Researcher: What is the target, and what are we starting from?

Modeller: The target is an Hpt domain-containing protein from an unclassified member of the Flavobacteriaceae, and the sequence may be one domain of it. Hpt domains typically pass phosphate groups along bacterial signalling pathways.

Target sequence: MDTPNLNYIKELSDGDKKFEEKLLSVLKKEFPLELNSFLNNYQKKDYKKSAEDVHKLKHKISILGLVNGYRVATDFENELKLESDSLYESFMQIINQIKLFLKINPL

The binder is a nanobody, a single antibody domain that usually grips through three loops, CDR1, CDR2 and CDR3.

Starting nanobody: QVQLQESGGGLVQAGGSLRLSCVASGRTSGLLRMVWFRQAPGKERKFVAAIVLSLTRYAESVKGRFTISRDNAKNTVHLQMNSLKPEDTAVYYCHSGSFITKENYWGKGTQVTVSS

Structure prediction before any mutation:
Amino acid sequence: MDTPNLNYIKELSDGDKKFEEKLLSVLKKEFPLELNSFLNNYQKKDYKKSAEDVHKLKHKISILGLVNGYRVATDFENELKLESDSLYESFMQIINQIKLFLKINPL
Amino acid sequence: QVQLQESGGGLVQAGGSLRLSCVASGRTSGLLRMVWFRQAPGKERKFVAAIVLSLTRYAESVKGRFTISRDNAKNTVHLQMNSLKPEDTAVYYCHSGSFITKENYWGKGTQVTVSS
Repeated sequence: MDTPNLNYIKELSDGDKKFEEKLLSVLKKEFPLELNSFLNNYQKKDYKKSAEDVHKLKHKISILGLVNGYRVATDFENELKLESDSLYESFMQIINQIKLFLKINPL
Repeated sequence: QVQLQESGGGLVQAGGSLRLSCVASGRTSGLLRMVWFRQAPGKERKFVAAIVLSLTRYAESVKGRFTISRDNAKNTVHLQMNSLKPEDTAVYYCHSGSFITKENYWGKGTQVTVSS
């Protein structure tokens, strides 16, 4: 049931289509940079910096309307601060949904 | 709970400047959009400016004169108001809402008075 969508972006834009397009453009620019930072820090087992990257990524998750995804990302961020990573695969499933969504929805 | 506190209002001559601040405290995660509204006596609250991520949006009446900015480290949003006019006189409110709970948070407001 939790799938990426533009409903919250449209709400935040108050019907301003150009603002909606700009917001989506910001997501497309920032998401890959934040994801790459996360993957690098996670590979190094730097869980503190990985949690900081997850914190940034969960805002993109929420703005794309993923309520359950935001909850998973928050739990993953918290367990990384405690040196645990059991939610990594669940988190990456959410990330992969977003990657596909942003690829399909051109500016 | 989230608490929003505005500051920086006052009395200023037309053509002058003021800088408003809004500090958010409490459970501030999930506050993606920060908005300034204003309300003149006897009128409804009107949109002034918003910031969402790095993007800003302005009411036409304030474009070029007002600038919204955010300091995420301090959970603070600013509204720099230049070239003030008497019609900018209002109580200015800071607003945000939670994506998760759909709760709306309002500050108590700060009075801005522009004399001619």

Both chains are numbered sequentially. Every structure and binding effect discussed here is a computed estimate, not a measurement, and would need confirming at the bench.

Researcher: What does the target's site look like?

Modeller: It is mostly helical. Tyr8, Leu12, Phe19, Leu23, Val26, Ile63 and Val67 give it a greasy surface, edged by acids (Glu11, Asp14, Asp16, Glu30) and bases (Lys22, Lys58, Lys60). In the starting model, CDR2 covers Phe19 and Leu23, while Phe99 in CDR3 sits among Tyr8, Ser62, Gly65, Leu66 and Val67.

Researcher: Take Ser29 to Asp, in CDR1. What changes?

Modeller: Ser29 only grazes the target's Tyr70. The variant is computed to be favorable and becomes the baseline. Asp29 forms a salt bridge with Lys58, and it hydrogen-bonds to and packs against Tyr70. The likely reason is its negative charge, which suits a lysine neighbour.

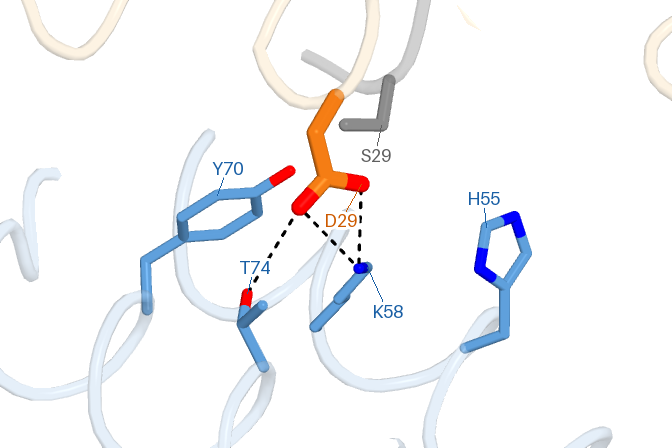
Ser29 to Asp, with the old side chain in gray, the new one in orange and target residues including Lys58 and Tyr70 in blue. Only one of the repeated predictions is pictured each time, with dashes for its possible hydrogen bonds; a bond that most other predictions lack is treated as absent in the text.

Researcher: Next, Arg33 to Lys in CDR1 together with Lys102 to Arg in CDR3?

Modeller: Arg33 packs on Leu12, hydrogen-bonds to its backbone and pairs with Asp14; Lys102 has no steady contact. This variant is expected to be a stronger binder than the baseline, and replaces it. Lys33 keeps all of Arg33's contacts, while Arg102 gains a salt bridge with Glu11. That new charge pair may help, but the two edits were not separated.

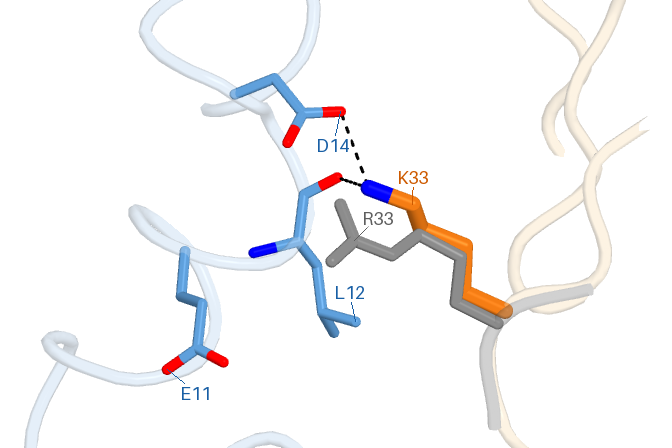
Arg33 to Lys beside the target's Glu11, Leu12 and Asp14.

Researcher: And Leu53 to Glu, in CDR2?

Modeller: Leu53 packs on Leu23 and Ile63. By the model, the variant is about as likely to bind as the baseline, which stays. Glu53 keeps Ile63, loses Leu23 and pairs with Lys60, but lies near the like-charged Glu30. Those gains and losses plausibly cancel.

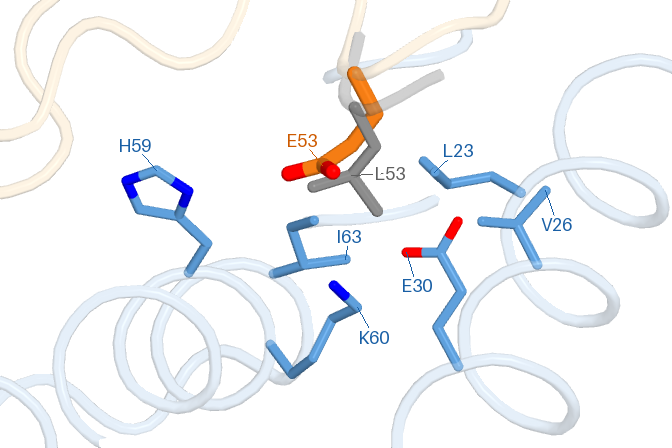
Leu53 to Glu, with Leu23, Glu30, Lys60 and Ile63 among the target residues drawn.

Researcher: What about Leu53 to Ile combined with Phe99 to Leu?

Modeller: Leu53 has the contacts just described; Phe99 touches Tyr8, Ser62, Gly65, Leu66, Val67 and Tyr70. The pair is computed to be strongly unfavorable, so the baseline stands. Ile53 keeps only Ile63 and Leu99 only Tyr8. The smaller side chain at 99 probably fills its pocket poorly, though the edits' shares are unknown.

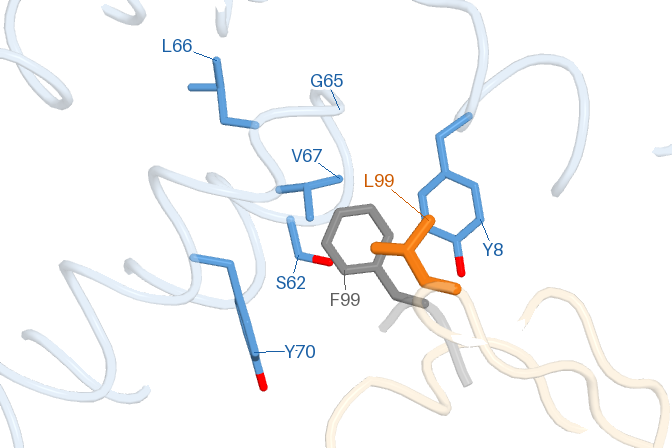
Phe99 to Leu among the target's Tyr8, Ser62, Gly65, Leu66, Val67 and Tyr70.

Researcher: Now Lys33 to Arg with Phe99 to Ile?

Modeller: Lys33 holds Leu12 and Asp14, and Phe99 fills the pocket as before. This variant is less likely to bind, by the model, and is not carried forward. Arg33 keeps only its packing on Leu12, and Ile99 touches Glu11 instead of the pocket. The salt bridges from Arg57 to Asp14 and Arg102 to Glu11 also vanish. Lost packing and lost charge pairs could both contribute.

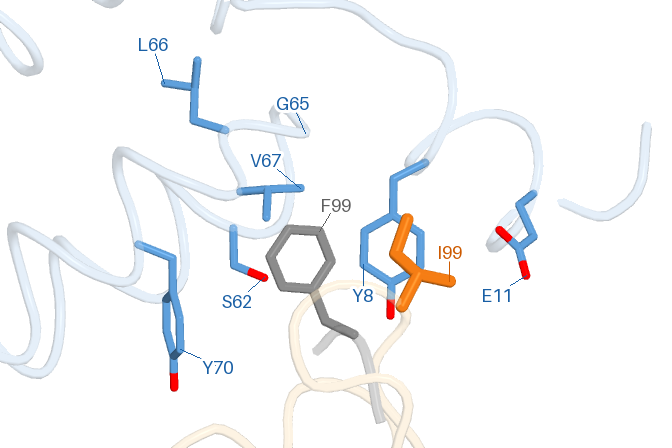
Phe99 to Ile, with Tyr8, Glu11, Leu66 and Tyr70 among the target residues drawn.

Researcher: Leu55 to Phe in CDR2, again with Phe99 to Leu?

Modeller: Leu55 packs on Phe19, Lys22, Leu23 and Val26, and Phe99 sits in its pocket. The variant is expected to be a much weaker binder, and the baseline remains. The model cannot settle on how it would dock, so there are no new contacts to interpret and no way to divide the blame.

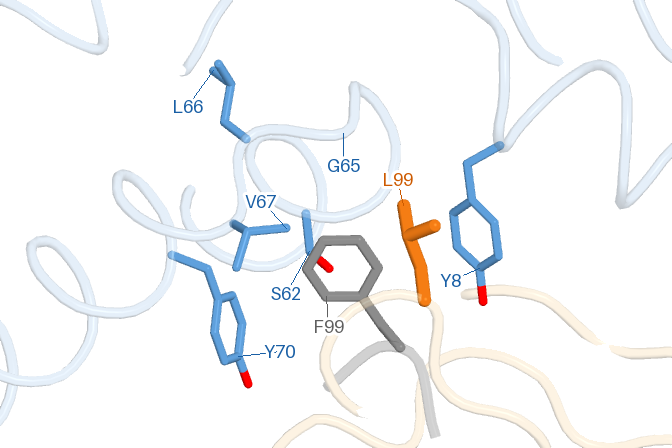
Phe99 to Leu in the variant that also carries Leu55 to Phe, near Tyr8, Leu66, Val67 and Tyr70.

Researcher: Val52 to Thr, alone, in CDR2?

Modeller: Val52 packs on Phe19 and Leu23. For so small an edit the effect is large: it is computed to be highly unfavorable, and the baseline holds. Thr52 keeps Leu23 but loses Phe19. Threonine is close to valine in size but more polar, which probably suits this greasy patch less.

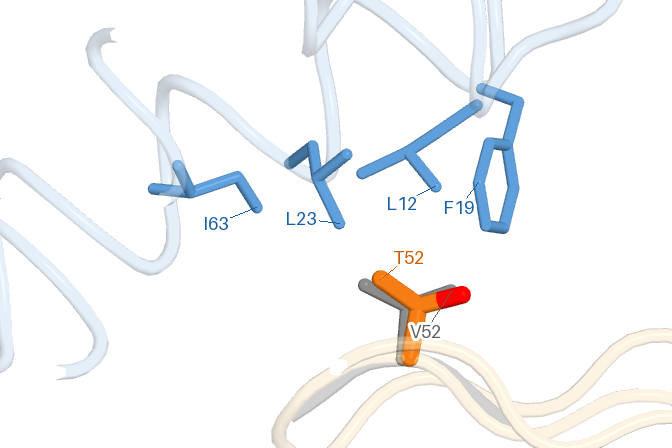
Val52 to Thr against the target's Leu12, Phe19, Leu23 and Ile63.

Researcher: Then Val52 to Met, with Thr56 to Val, also in CDR2?

Modeller: Val52 has the same two partners, and Thr56 merely brushes Phe19. By the model, this variant is far less likely to bind than the baseline, which is kept. Met52 holds both partners and adds Leu12, while Val56 touches nothing steadily. Contacts at 52 therefore don't explain the result; Asp29's loss of its polar links to Lys58 and Tyr70 may be part of it.

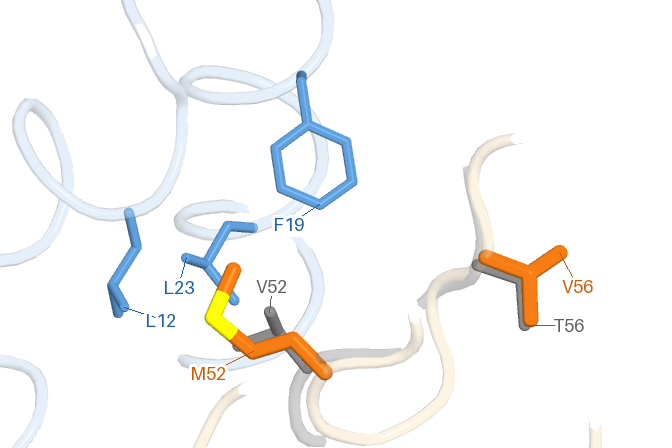
Val52 to Met and Thr56 to Val near the target's Leu12, Phe19 and Leu23.

Researcher: Lys33 to Arg with Phe99 to Tyr?

Modeller: The old residues are Lys33, on Leu12 and Asp14, and Phe99 in its pocket. The prediction is a weaker binder, so the baseline is unchanged. Arg33 keeps its packing and salt bridge but not the hydrogen bond to Leu12's backbone. Tyr99 retains Tyr8, Gly65 and Val67 but loses Ser62, Leu66 and Tyr70. Tyrosine's added polarity may fit the pocket less well, although the edits came together.

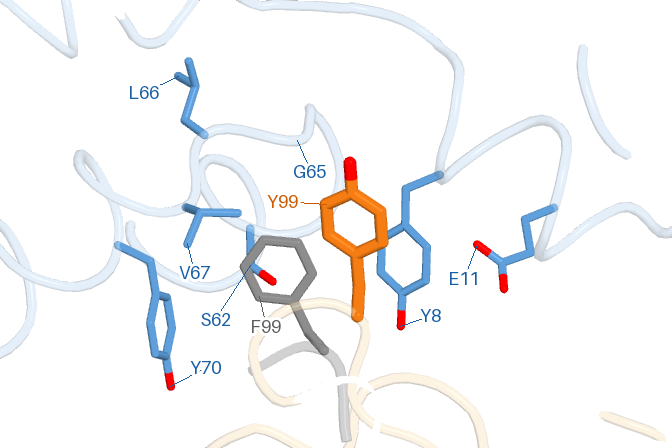
Phe99 to Tyr, with Tyr8, Gly65, Leu66 and Val67 among the target residues drawn.

Researcher: Lys33 to Leu, by itself?

Modeller: Lys33 packs on Leu12, hydrogen-bonds to its backbone and pairs with Asp14. The edit is computed to be unfavorable and is dropped. Leu33 still packs on Leu12, but being uncharged it cannot pair with Asp14, the probable cost. Arg57 also gives up its own salt bridge with Asp14, gaining hydrogen bonds to the backbone of Leu12 and Ser13.

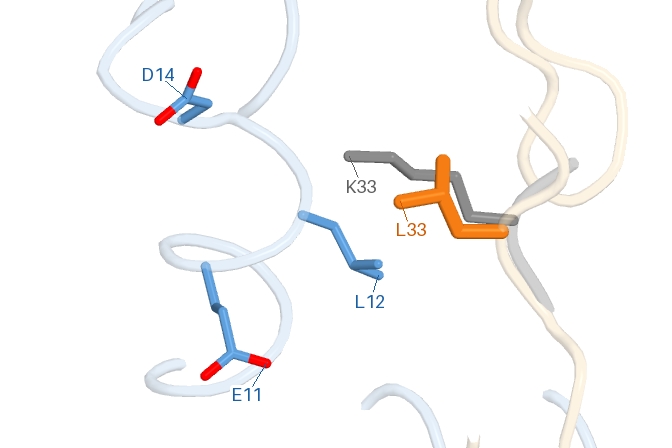
Lys33 to Leu beside the target's Glu11, Leu12 and Asp14.

Researcher: Ser54 to His, in CDR2?

Modeller: Ser54 scarcely reaches Val26 and Glu30. This variant is more likely to bind, by the model, and becomes the baseline. His54 packs on Val26 and hydrogen-bonds to Glu30, and Val52 now also reaches Leu12. The larger, still polar side chain probably suits a spot with one greasy and one acidic neighbour.

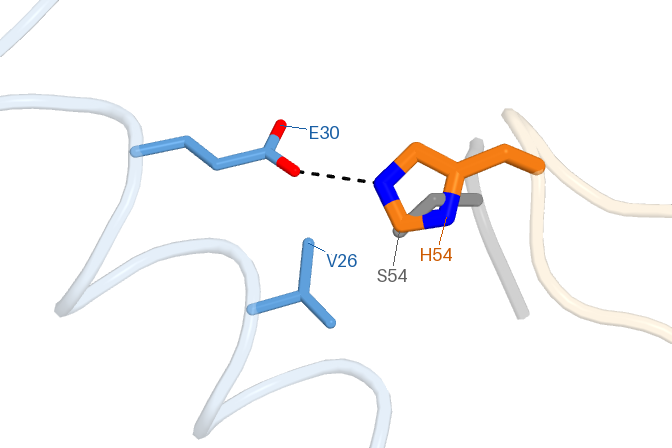
Ser54 to His between the target's Val26 and Glu30.

Researcher: On that baseline, Asp29 to Leu with Lys33 to Ala?

Modeller: Asp29 pairs with Lys58 and contacts Tyr70; Lys33 packs on Leu12 and pairs with Asp14. The variant is expected to be a weaker binder, and the baseline stays. Leu29 and Ala33 hardly contact the target, and Arg57 loses Asp14. Removing two charged side chains likely costs salt bridges, but the shares can't be told apart.

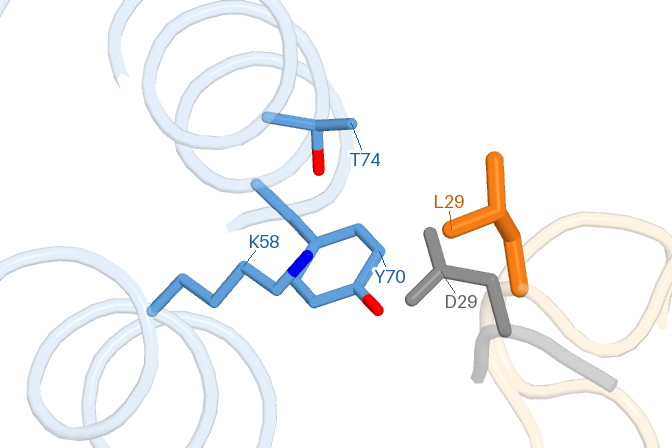
Asp29 to Leu near the target's Lys58, Tyr70 and Thr74.

Researcher: Leu32 to Tyr in CDR1, with Thr56 to Trp?

Modeller: Leu32 packs on Tyr8, His59 and Ser62, and Thr56 grazes Phe19. The result is computed to be unfavorable, so neither edit is retained. Yet Tyr32 keeps its partners, adds Ile63 and hydrogen-bonds to His59 and Ser62; Trp56 still only grazes Phe19. The local contacts don't explain the drop. Contacts lost elsewhere, from Asp29 and Gly30 to Tyr70 and from His54 to Val26, may matter.

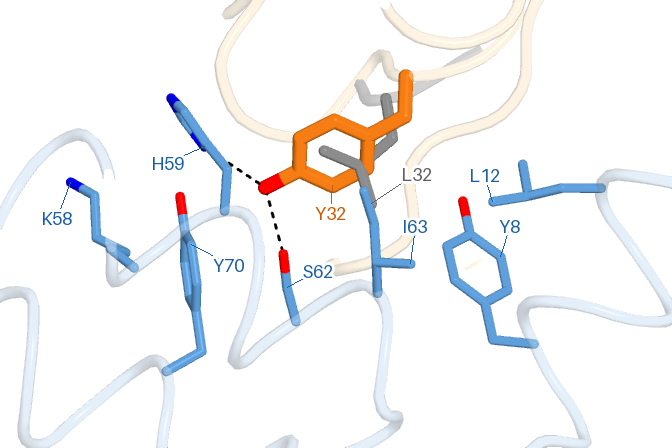
Leu32 to Tyr, with Tyr8, His59, Ser62 and Ile63 among the target residues drawn.

Researcher: Lys33 to Ile with Leu55 to Phe?

Modeller: Lys33 touches Leu12 and Asp14; Leu55 covers Phe19, Lys22, Leu23 and Val26. By the model this one is much less likely to bind, and the baseline survives. Ile33 keeps Leu12 but, uncharged, has no salt bridge with Asp14, a likely part of the cost. Phe55 keeps all four partners, so its effect is unclear. Asp29 also loses Lys58.

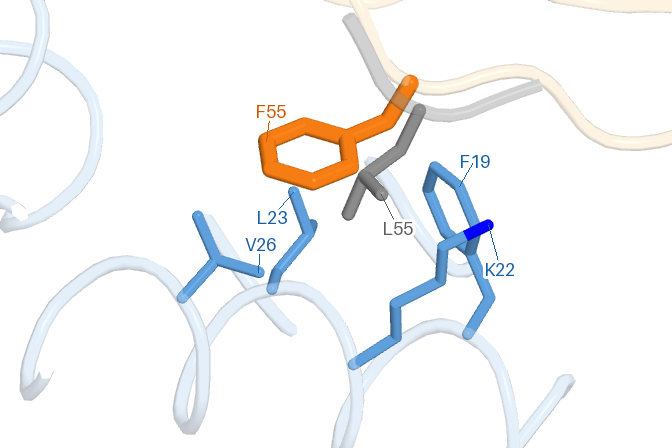
Leu55 to Phe against the target's Phe19, Lys22, Leu23 and Val26.

Researcher: Leu32 to Ile with Thr56 to Gly?

Modeller: Leu32 packs on Tyr8, His59 and Ser62, and Thr56 grazes Phe19. The pair is expected to be a stronger binder, and becomes the baseline. Ile32 trades His59 for Leu12 and Ile63, Gly56 still grazes Phe19, and Leu53 packs on Leu23 again. More greasy contact may help, but the edits were not tested apart.

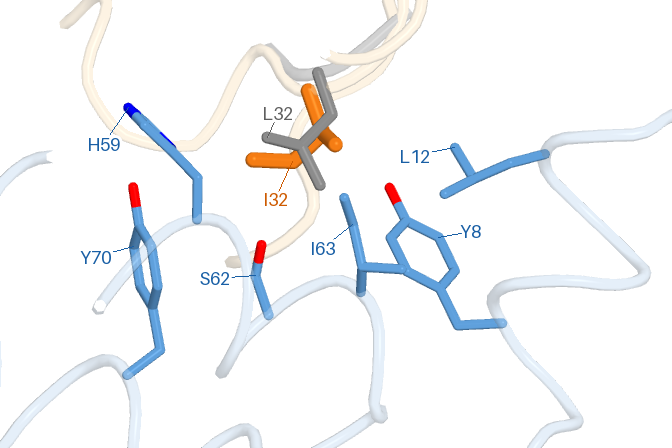
Leu32 to Ile, with Tyr8, Leu12, Ser62 and Ile63 among the target residues drawn.

Researcher: Gly30 to Val, in CDR1?

Modeller: Gly30 makes a hydrogen bond to Tyr70 through its backbone. The edit is computed to be unfavorable, and the baseline is kept. Val30 barely meets Tyr70, and although Asp29's backbone picks up a hydrogen bond there, Ile32 swaps Tyr8 for His59. The bulkier side chain possibly disturbs the loop's fit.

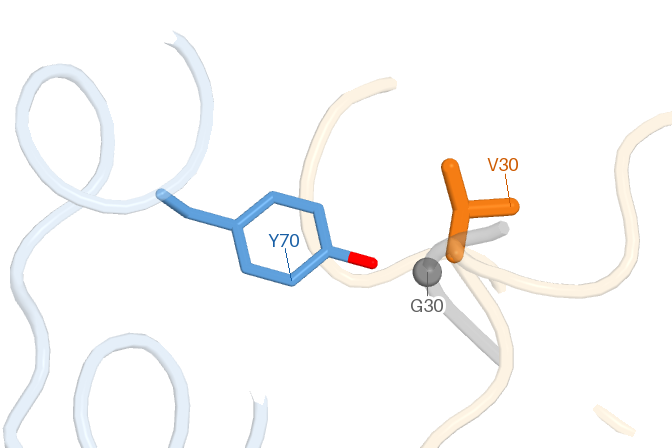
Gly30 to Val beside the target's Tyr70.

Researcher: Gly30 to Asn with Val52 to Tyr?

Modeller: Gly30 has that backbone link to Tyr70, and Val52 packs on Leu12, Phe19 and Leu23. The variant is far less likely to bind, by the model, leaving the baseline in place. Asn30 hydrogen-bonds to Tyr70, but Tyr52 loses Leu23, and Lys33 loses both its salt bridge with Asp14 and its hydrogen bond to Leu12's backbone. A larger side chain at 52 may displace its neighbours, though the edits are not separable.

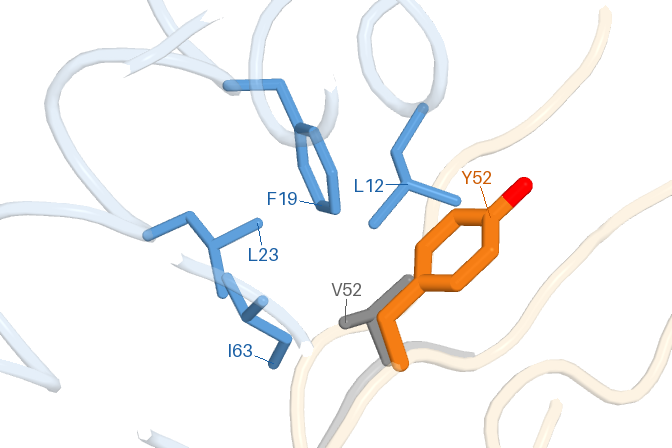
Val52 to Tyr against the target's Leu12, Phe19, Leu23 and Ile63.

Researcher: So which design leads overall?

Modeller: The one with Ile32 and Gly56, which also carries Asp29, Lys33, His54 and Arg102. It is predicted to be a far stronger binder than the starting nanobody, with a confidently modelled interface.

Final nanobody: QVQLQESGGGLVQAGGSLRLSCVASGRTDGLIKMVWFRQAPGKERKFVAAIVLHLGRYAESVKGRFTISRDNAKNTVHLQMNSLKPEDTAVYYCHSGSFITRENYWGKGTQVTVSS

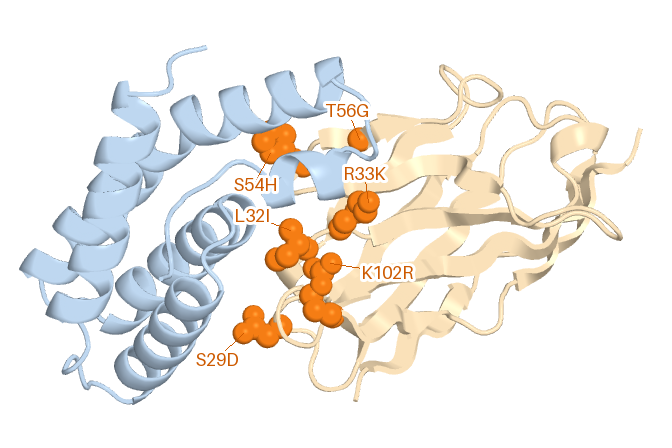
The whole final complex, with the target in pale blue, the binder in pale orange and the side chains that differ from the start as orange spheres.

Researcher: What does this target want from a binder?

Modeller: The predictions favor a greasy centre ringed by matched charges. At 52, they favor valine: threonine alone is predicted to cost a lot, and methionine and tyrosine fared no better in paired edits. At 99, they favor phenylalanine in the pocket around Leu66 and Val67; leucine, isoleucine and tyrosine all came out worse, though always beside another edit. Leucine at 55 covers Phe19 and Leu23, and phenylalanine there appeared only in losing pairs.

For charge, an acid at 29 suits Lys58, and a base at 33 suits Asp14. Leucine at 33 is unfavorable alone, but whether lysine beats arginine there was never isolated. Arginine at 57 also pairs with Asp14, and arginine at 102 with Glu11, though 57 was never varied and 102 changed only alongside 33. Histidine at 54 is favored beside Val26 and Glu30.

Position 53 seems tolerant of glutamate, and isoleucine at 32 looks promising but unproven by itself. What to avoid, on these predictions, is polarity at 52, a side chain without charge at 33, and valine in place of glycine at 30. Extra contacts alone are no guarantee: Met52 and Tyr32 both gained some in variants predicted to bind less well.